The target is a copper-binding protein from Burkholderiales.

Target sequence: MSIIKFLALSIFTAAAFHTAIAADHSMSATASASANSTNSDMTDGEVKKIDKSANKITLKHGDIKNLDMPGMTMVFRLKDPAVLDTFKVGDKVKFKAEKADGAIFATEIQVAK

Starting nanobody (the binder), numbered sequentially along the chain: DVQLVESGGGLVNPGGSLRLSCAASGRTSGLNLMGWFRQAPGKEREFVVAIWGNYPLPDAVSLEGRFTISRDNAKNTVYLQINSLRPEDTAVYYCASPPNGRYIDTSDPDDYDYWGQGTLVTVSS

Structure prediction before any mutation:
């Protein structure tokens, strides 16, 4: 519920109805809206453990729809070890879980508000 | 009721390999998450690796990728391939499964309800 006001604001009538004369929120939001449409697979999580030496992060996460996986706490491997420096235990995050080469990876992980 | 039976343990030389099996029987529908744990003498049970459906999850940090999990759904059997065995891998290995529909921590043995009797792996020194 907490983000609905942002979306409602982004859709105020000037931006939605006559796109040829779109209002101010659609200037930046038009680019953002294109990027936003690709984030439908984002999963909410909470950082429970970080192990930088192994490039691993333990997340308590919600349902991961693209894997048909219910919420649980499990370890994820990351591609970029530098990303781990931006998190601490207790942080709320959003991330994608993807299947690659018969394994599961967390990608596009970022702190959430 | 679910029954889990491990097999494939034995005595191996350092650097060797073993494949452990975990055969499931009984009401096995919905056993999507299966985990392997191990217990060395005088230690608590330690998470090794788990599998969700047919997708291996990352193994425990200390194992450095030497343990590979897989599943054969037709046989209701999960396998643990253990490579580059070291003396510190000596332990009883258990497979386990949590109840369906409950949130669990995959690395926490207390969250698993169904356990096999274990299979002993001994790595000679």

All structures and effects on binding described here are computed predictions, not measurements.

## Variant 1: Tyr55→Trp

The Tyr55→Trp variant is predicted to bind about as strongly as the parent sequence, the best design so far. In the binder's CDR2, tyrosine lies against target Lys99 and Ile104 and hydrogen-bonds to that lysine. Tryptophan gives up the bond but also reaches target Leu67, perhaps an even trade. Tyrosine stays.

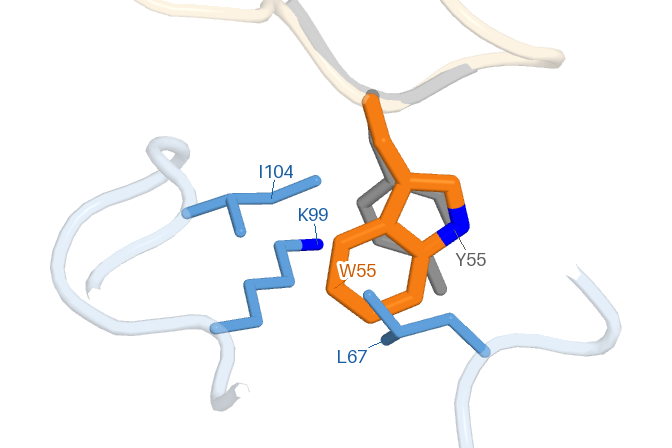
Tyr55→Trp, with the old side chain gray, the new one orange, and target Leu67, Lys99 and Ile104 blue. Only one of the repeated predictions is pictured each time, with dashes for its possible hydrogen bonds; the text follows the consensus of the predictions, so the two can differ.

## Variant 2: Ser107→Met

Against the parent sequence, Ser107→Met is predicted to make a better binder. This CDR3 serine has no lasting contact with the target, whereas the longer methionine reaches target Val75. Covering that nonpolar side chain probably outweighs the loss of binder Tyr55's hydrogen bond and of framework Val61's contact with target Lys56. Met107 is carried forward.

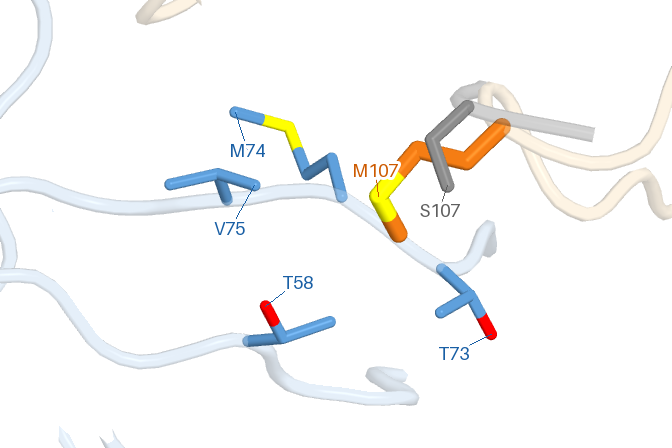
Ser107→Met beside target Thr73, Met74 and Val75.

## Variant 3: Tyr55→Glu/Pro56→Asn

Incorporating Tyr55→Glu/Pro56→Asn is expected to reduce affinity. Glutamate forms a salt bridge with target Lys99 but leaves target Ile104, while position 56 only grazes the target with either residue. Binder Trp52 also shifts from target Leu67 and Asp68 toward Met72. Losing proline's rigidity may unsettle CDR2, though the swaps cannot be judged separately. Both are dropped.

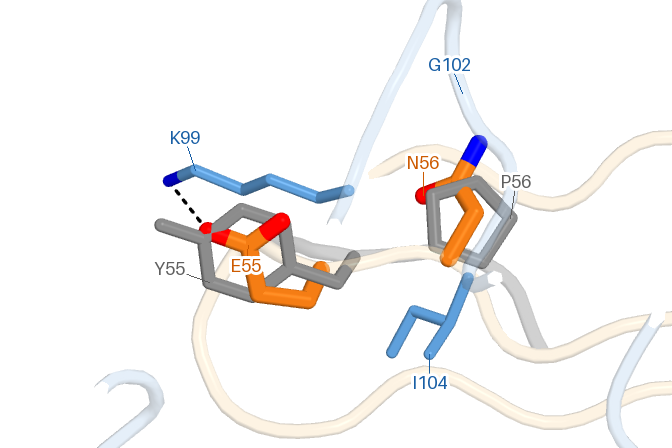
Tyr55→Glu/Pro56→Asn near target Lys99, Gly102 and Ile104.

## Variant 4: Tyr103→Phe/Asp105→Asn

The Tyr103→Phe/Asp105→Asn variant seems, as modelled, to bind about as strongly as the parent sequence. In CDR3, phenylalanine keeps the ring against target Lys60, Gly71 and Met72 but loses tyrosine's hydrogen bonds to target Met72 and Thr73. Asparagine touches target Thr73 as aspartate does. The ring may matter more than those bonds. Neither swap is kept.

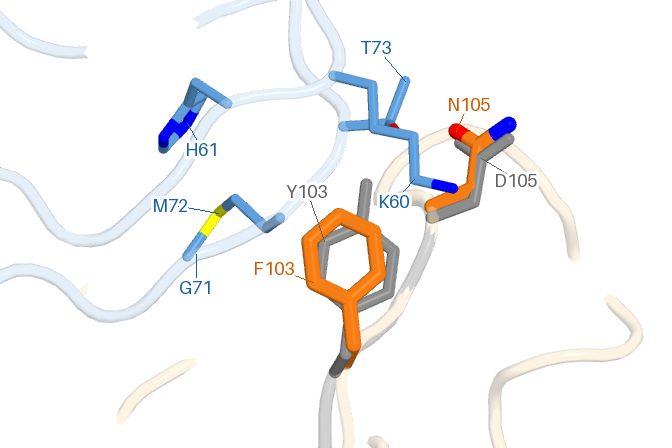
Tyr103→Phe/Asp105→Asn with target Lys60, Gly71, Met72 and Thr73.

## Variant 5: Asp59→Asn/Thr106→Ile

Asp59→Asn/Thr106→Ile is predicted to leave a poorer binder than the parent sequence. In CDR2, neutral asparagine loses the salt bridge to target Lys56 but keeps the backbone hydrogen bond. In CDR3, isoleucine gains target Met74 and gives up threonine's side-chain bond to the backbone of target Thr73. Binder Trp52 also loses target Pro70. Either swap could be responsible, and both are discarded.

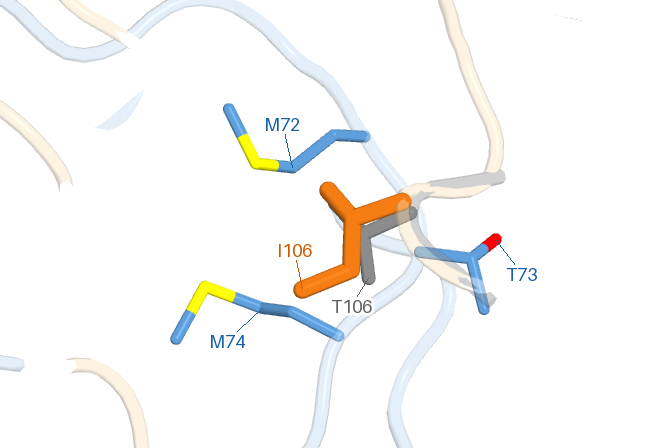
Thr106→Ile beside target Met72, Thr73 and Met74.

## Variant 6: Trp52→Leu/Tyr103→Leu

Incorporating Trp52→Leu/Tyr103→Leu is expected to reduce affinity sharply. In the parent sequence, CDR2's Trp52 covers the target from Leu67 to Pro70, and Tyr103 lies against target Lys60 and Gly71 through Thr73. The variant cannot be placed reliably on the target, so its contacts are unknown. Branched leucines may be poor substitutes for broad, flat rings, though the blame cannot be divided. Both rings stay.

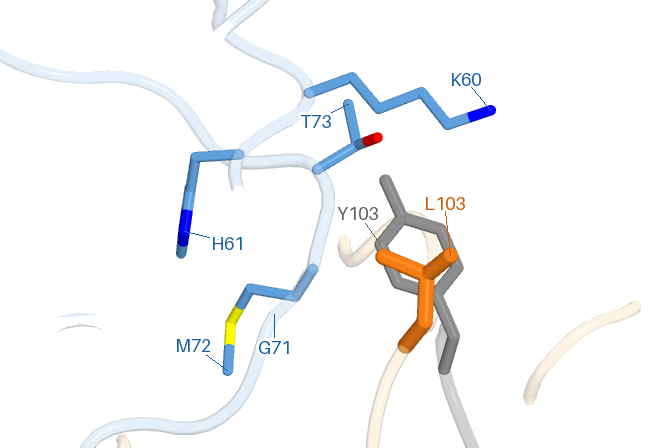
Tyr103→Leu laid onto the parent's pose, near target Lys60, Gly71, Met72 and Thr73.

## Variant 7: Trp52→Tyr/Ile104→Val

The Trp52→Tyr/Ile104→Val variant appears in the prediction to match the parent sequence. Tyrosine keeps target Met69 and Pro70, exchanges Leu67 for Met72, and hydrogen-bonds to the backbone of target Asp68. CDR3 position 104 pairs with target Thr73 backbone to backbone, which valine does as well as isoleucine. The parent sequence stands.

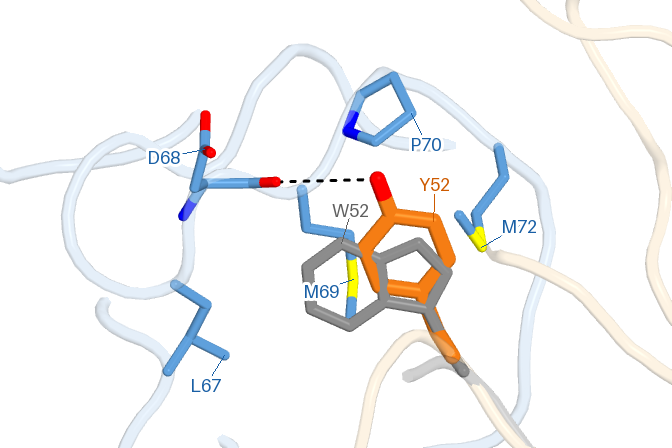
Trp52→Tyr beside target Asp68, Met69, Pro70 and Met72.

## Variant 8: Tyr103→His/Thr106→Val

Against the parent sequence, Tyr103→His/Thr106→Val is predicted to give a better binder. Histidine keeps a ring against target Lys60, Gly71 and Met72, and hydrogen-bonds to target Thr73 and the Gly71 backbone. Valine, shaped like threonine but nonpolar, loses the hydroxyl's bond, retains the backbone pairing and adds target Met74. Isoleucine made the same contacts in variant 5, so these alone do not explain the gain. Both swaps are carried forward, sharing the credit.

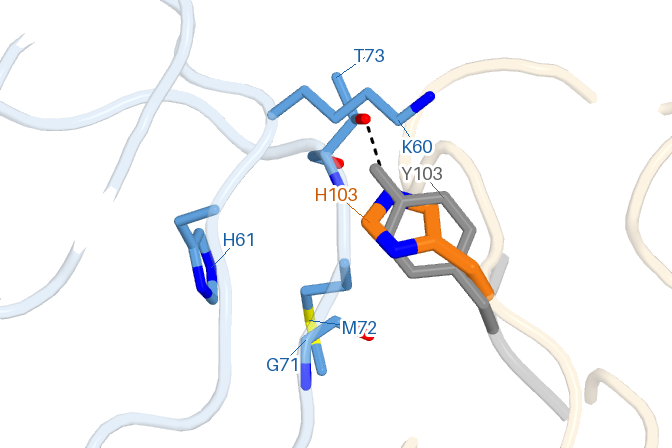
Tyr103→His with target Lys60, Gly71, Met72 and Thr73.

## Variant 9: Ile104→His

Incorporating Ile104→His is expected to lower affinity. Both residues make only the backbone hydrogen bond with target Thr73, so the contacts do not explain the decline. A polar ring might alter how CDR3 holds its shape. Isoleucine stays.

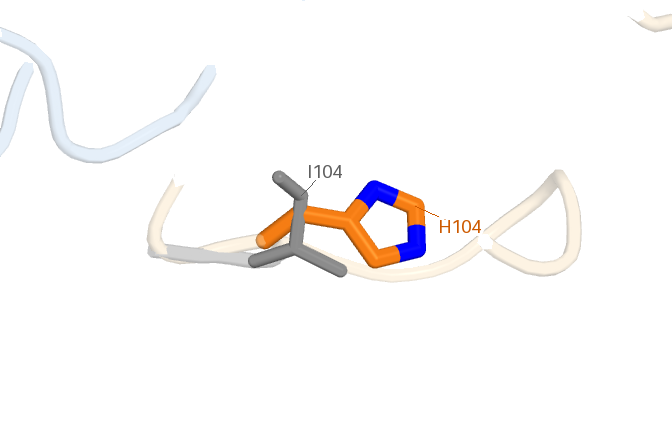
Ile104→His, with no target residue close enough to be drawn.

## Variant 10: Trp52→Tyr

Alone, Trp52→Tyr seems to leave predicted binding as strong as in the parent sequence. Either ring rests on target Met69, Pro70 and Met72, and tyrosine's added hydrogen bond to the target Asp68 backbone brings no evident benefit. An exposed bond may merely replace one to water. Tryptophan remains.

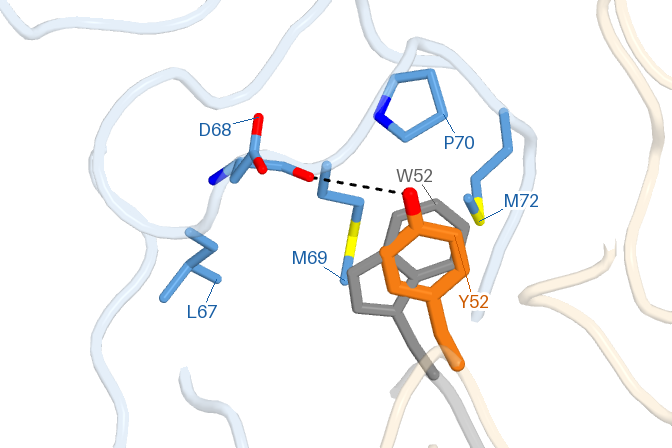
Trp52→Tyr against the target stretch from Leu67 to Met72.

## Variant 11: Tyr55→Glu/Asp59→Tyr

Relative to the parent sequence, Tyr55→Glu/Asp59→Tyr is predicted to leave the binder no better or worse. Glutamate keeps target Lys99 and Ile104 and adds Gly102, this time without a salt bridge. Tyr59 retains the backbone bond to target Lys56 but loses the charge pairing. Unless the swaps offset each other, neither Glu55 nor loss of that pairing alone explains the declines in variants 3 and 5. Neither swap is adopted.

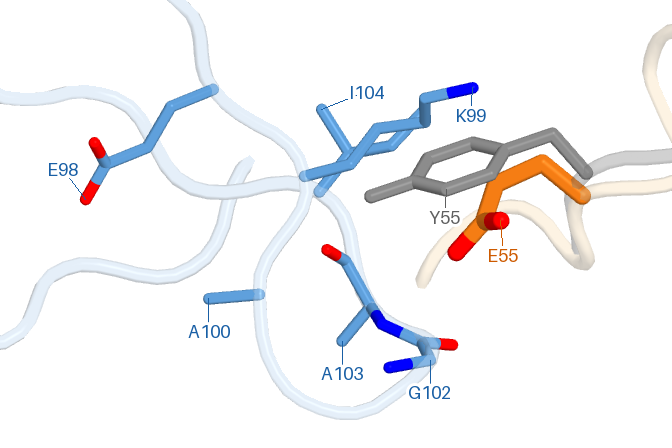
Tyr55→Glu near target Lys99, Gly102 and Ile104.

## Variant 12: Tyr55→Ile/Pro58→Glu

Incorporating Tyr55→Ile/Pro58→Glu is expected to boost affinity. Isoleucine preserves tyrosine's contacts with target Lys99 and Ile104. In CDR2, Pro58 lies against target Val75, Phe76 and Arg77; glutamate lets go of Phe76 but forms salt bridges with target Lys56 and Arg77. Binder Asp59 loses its backbone bond to that lysine. An acid between basic side chains is a plausible source of the gain, though it is not tested alone. Both swaps join the parent sequence.

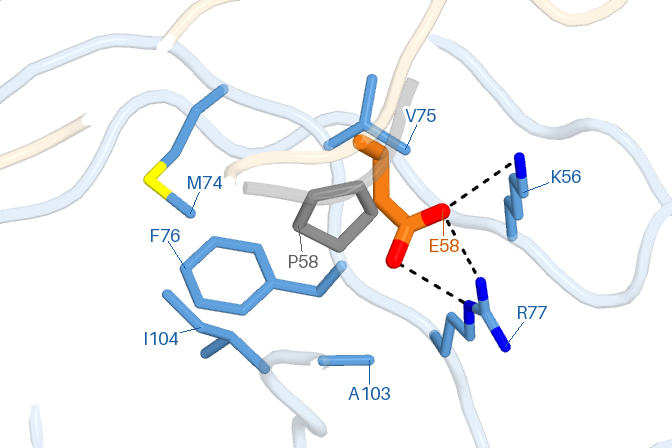
Pro58→Glu among target Lys56, Val75, Phe76 and Arg77.

## Variant 13: Trp52→Tyr

The Trp52→Tyr variant appears, by computation, to bind about as strongly as the updated parent sequence. Tyrosine covers target Met69, Pro70 and Met72 just as tryptophan does, now without the bond to target Asp68. The similar outcome with or without that bond suggests the ring does the work. Tryptophan is retained.

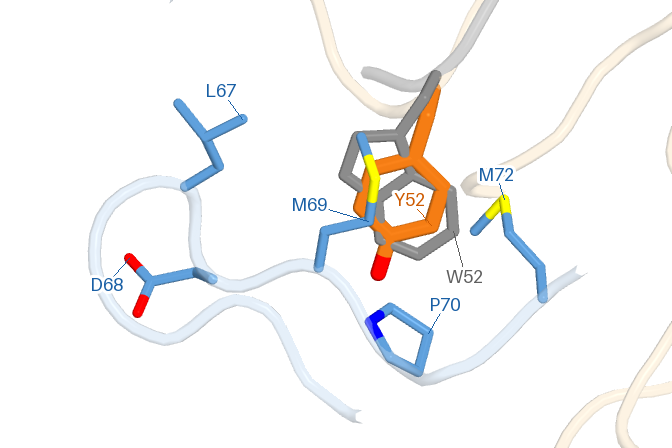
Trp52→Tyr alongside target Met69, Pro70 and Met72.

## Variant 14: Ile104→Val

Against the parent sequence, Ile104→Val is predicted to leave binding unchanged. The backbone bond with target Thr73 persists, and neither side chain makes a steady target contact, so trimming a methyl group probably costs little. Isoleucine stays.

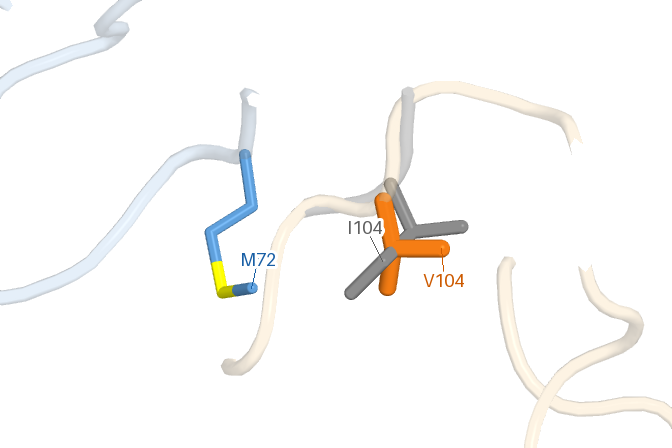
Ile104→Val near target Met72.

## Variant 15: Asp105→Asn

Incorporating Asp105→Asn is not expected to alter affinity. Acid and amide both touch target Thr73, suggesting that the charge is dispensable. Elsewhere, binder Glu58 settles against target Lys56 and binder Met107 reaches target Met74, while binder Val61 leaves target Ala54. Aspartate is kept.

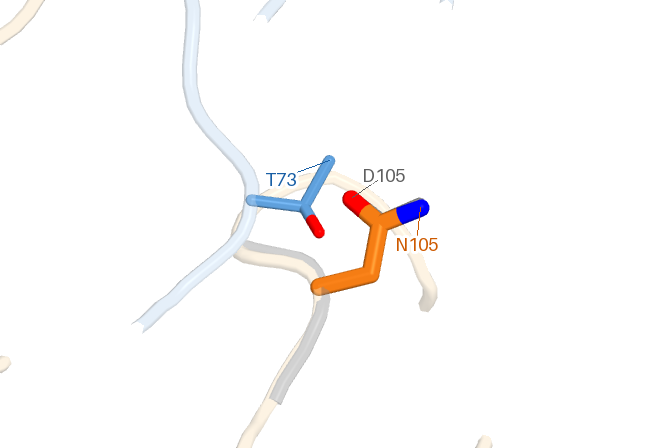
Asp105→Asn next to target Thr73.

## Variant 16: Ile104→Pro

The Ile104→Pro variant seems about equal to the parent sequence in modelled binding. Proline has no backbone NH, so the surviving bond with target Thr73 presumably uses its carbonyl. Its ring gains target Met72, while neighboring binder His103 loses its hydrogen bonds to target Thr73, changes that may balance. The swap is not kept.

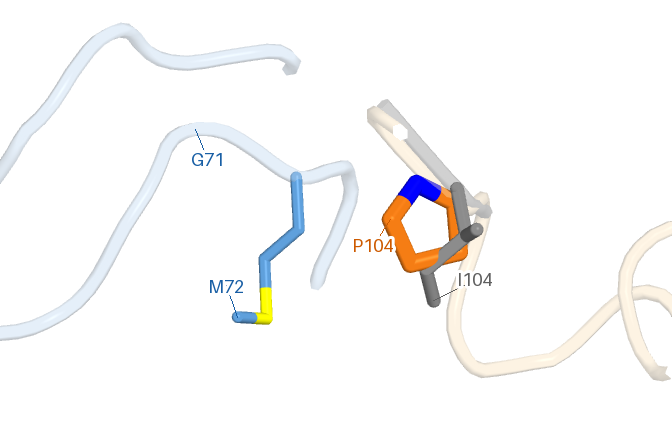
Ile104→Pro beside target Gly71 and Met72.

## Variant 17: Trp52→Phe/Val106→His

Against the parent sequence, Trp52→Phe/Val106→His is predicted to make a far poorer binder. Phenylalanine keeps tryptophan's contacts and adds target Asp68. Histidine gains a hydrogen bond to the target Thr73 backbone and still touches Met74, but loses Met72; binder Val61 also leaves target Ala54. A bulky polar ring beside the target's methionines is the likelier culprit, although neither swap is isolated. Both are dropped.

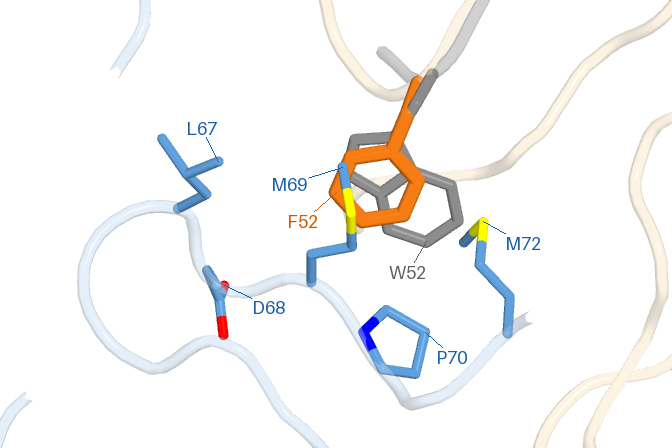
Trp52→Phe with target Asp68, Met69, Pro70 and Met72.

## Variant 18: Leu57→Gln

Incorporating Leu57→Gln is expected to weaken binding. This CDR2 position touches target Met74 with either residue, and binder Trp52 gains target Asp68 in the variant. The cost is probably chemical: an amide held against methionine sheds water without finding a hydrogen-bond partner. Leucine stays.

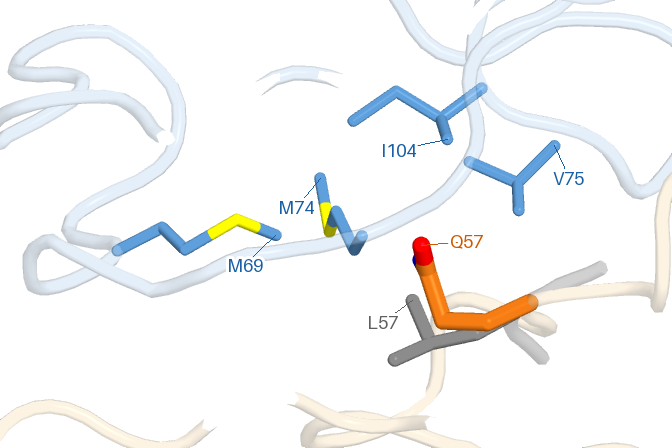
Leu57→Gln among target Met69, Met74, Val75 and Ile104.

## What this target wants

The best design comes from variant 12 and carries Tyr55→Ile, Pro58→Glu, Tyr103→His, Thr106→Val and Ser107→Met. It is predicted to bind far better than the start, with a confidently modelled interface.

Final sequence: DVQLVESGGGLVNPGGSLRLSCAASGRTSGLNLMGWFRQAPGKEREFVVAIWGNIPLEDAVSLEGRFTISRDNAKNTVYLQINSLRPEDTAVYYCASPPNGRHIDVMDPDDYDYWGQGTLVTVSS

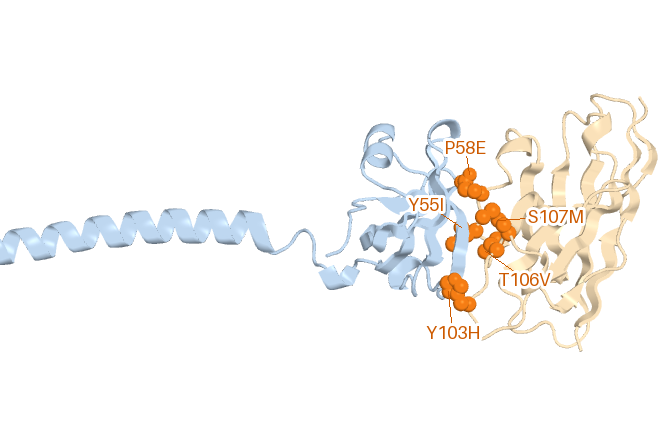
The final complex, with the target pale blue, the binder pale orange and the changed side chains as orange spheres.

The predictions favor a binder that covers the target's methionine-rich stretch from Met69 to Val75 while CDR3 positions 104 and 106 pair with the Thr73 backbone. They favor rings at binder positions 52 (tryptophan or tyrosine) and 103 (histidine in the best design). Nonpolar side chains suit the rest of this patch: binder Leu57 on target Met74, compact binder Val106 against target Met72 and Met74, and binder Met107 reaching target Val75. The best design also places an acid, binder Glu58, between target Lys56 and Arg77, although only the benefit of Met107 is isolated among the retained swaps.

Binder position 55 tolerates varied side chains, 104 accepts isoleucine, valine or proline, and 105 takes an acid or an amide. The predictions argue against glutamine at 57, histidine at 104 and replacing both rings with leucine. With less certainty, they discourage histidine at 106 and giving up Pro56. An extra hydrogen bond or salt bridge does not by itself ensure better predicted binding.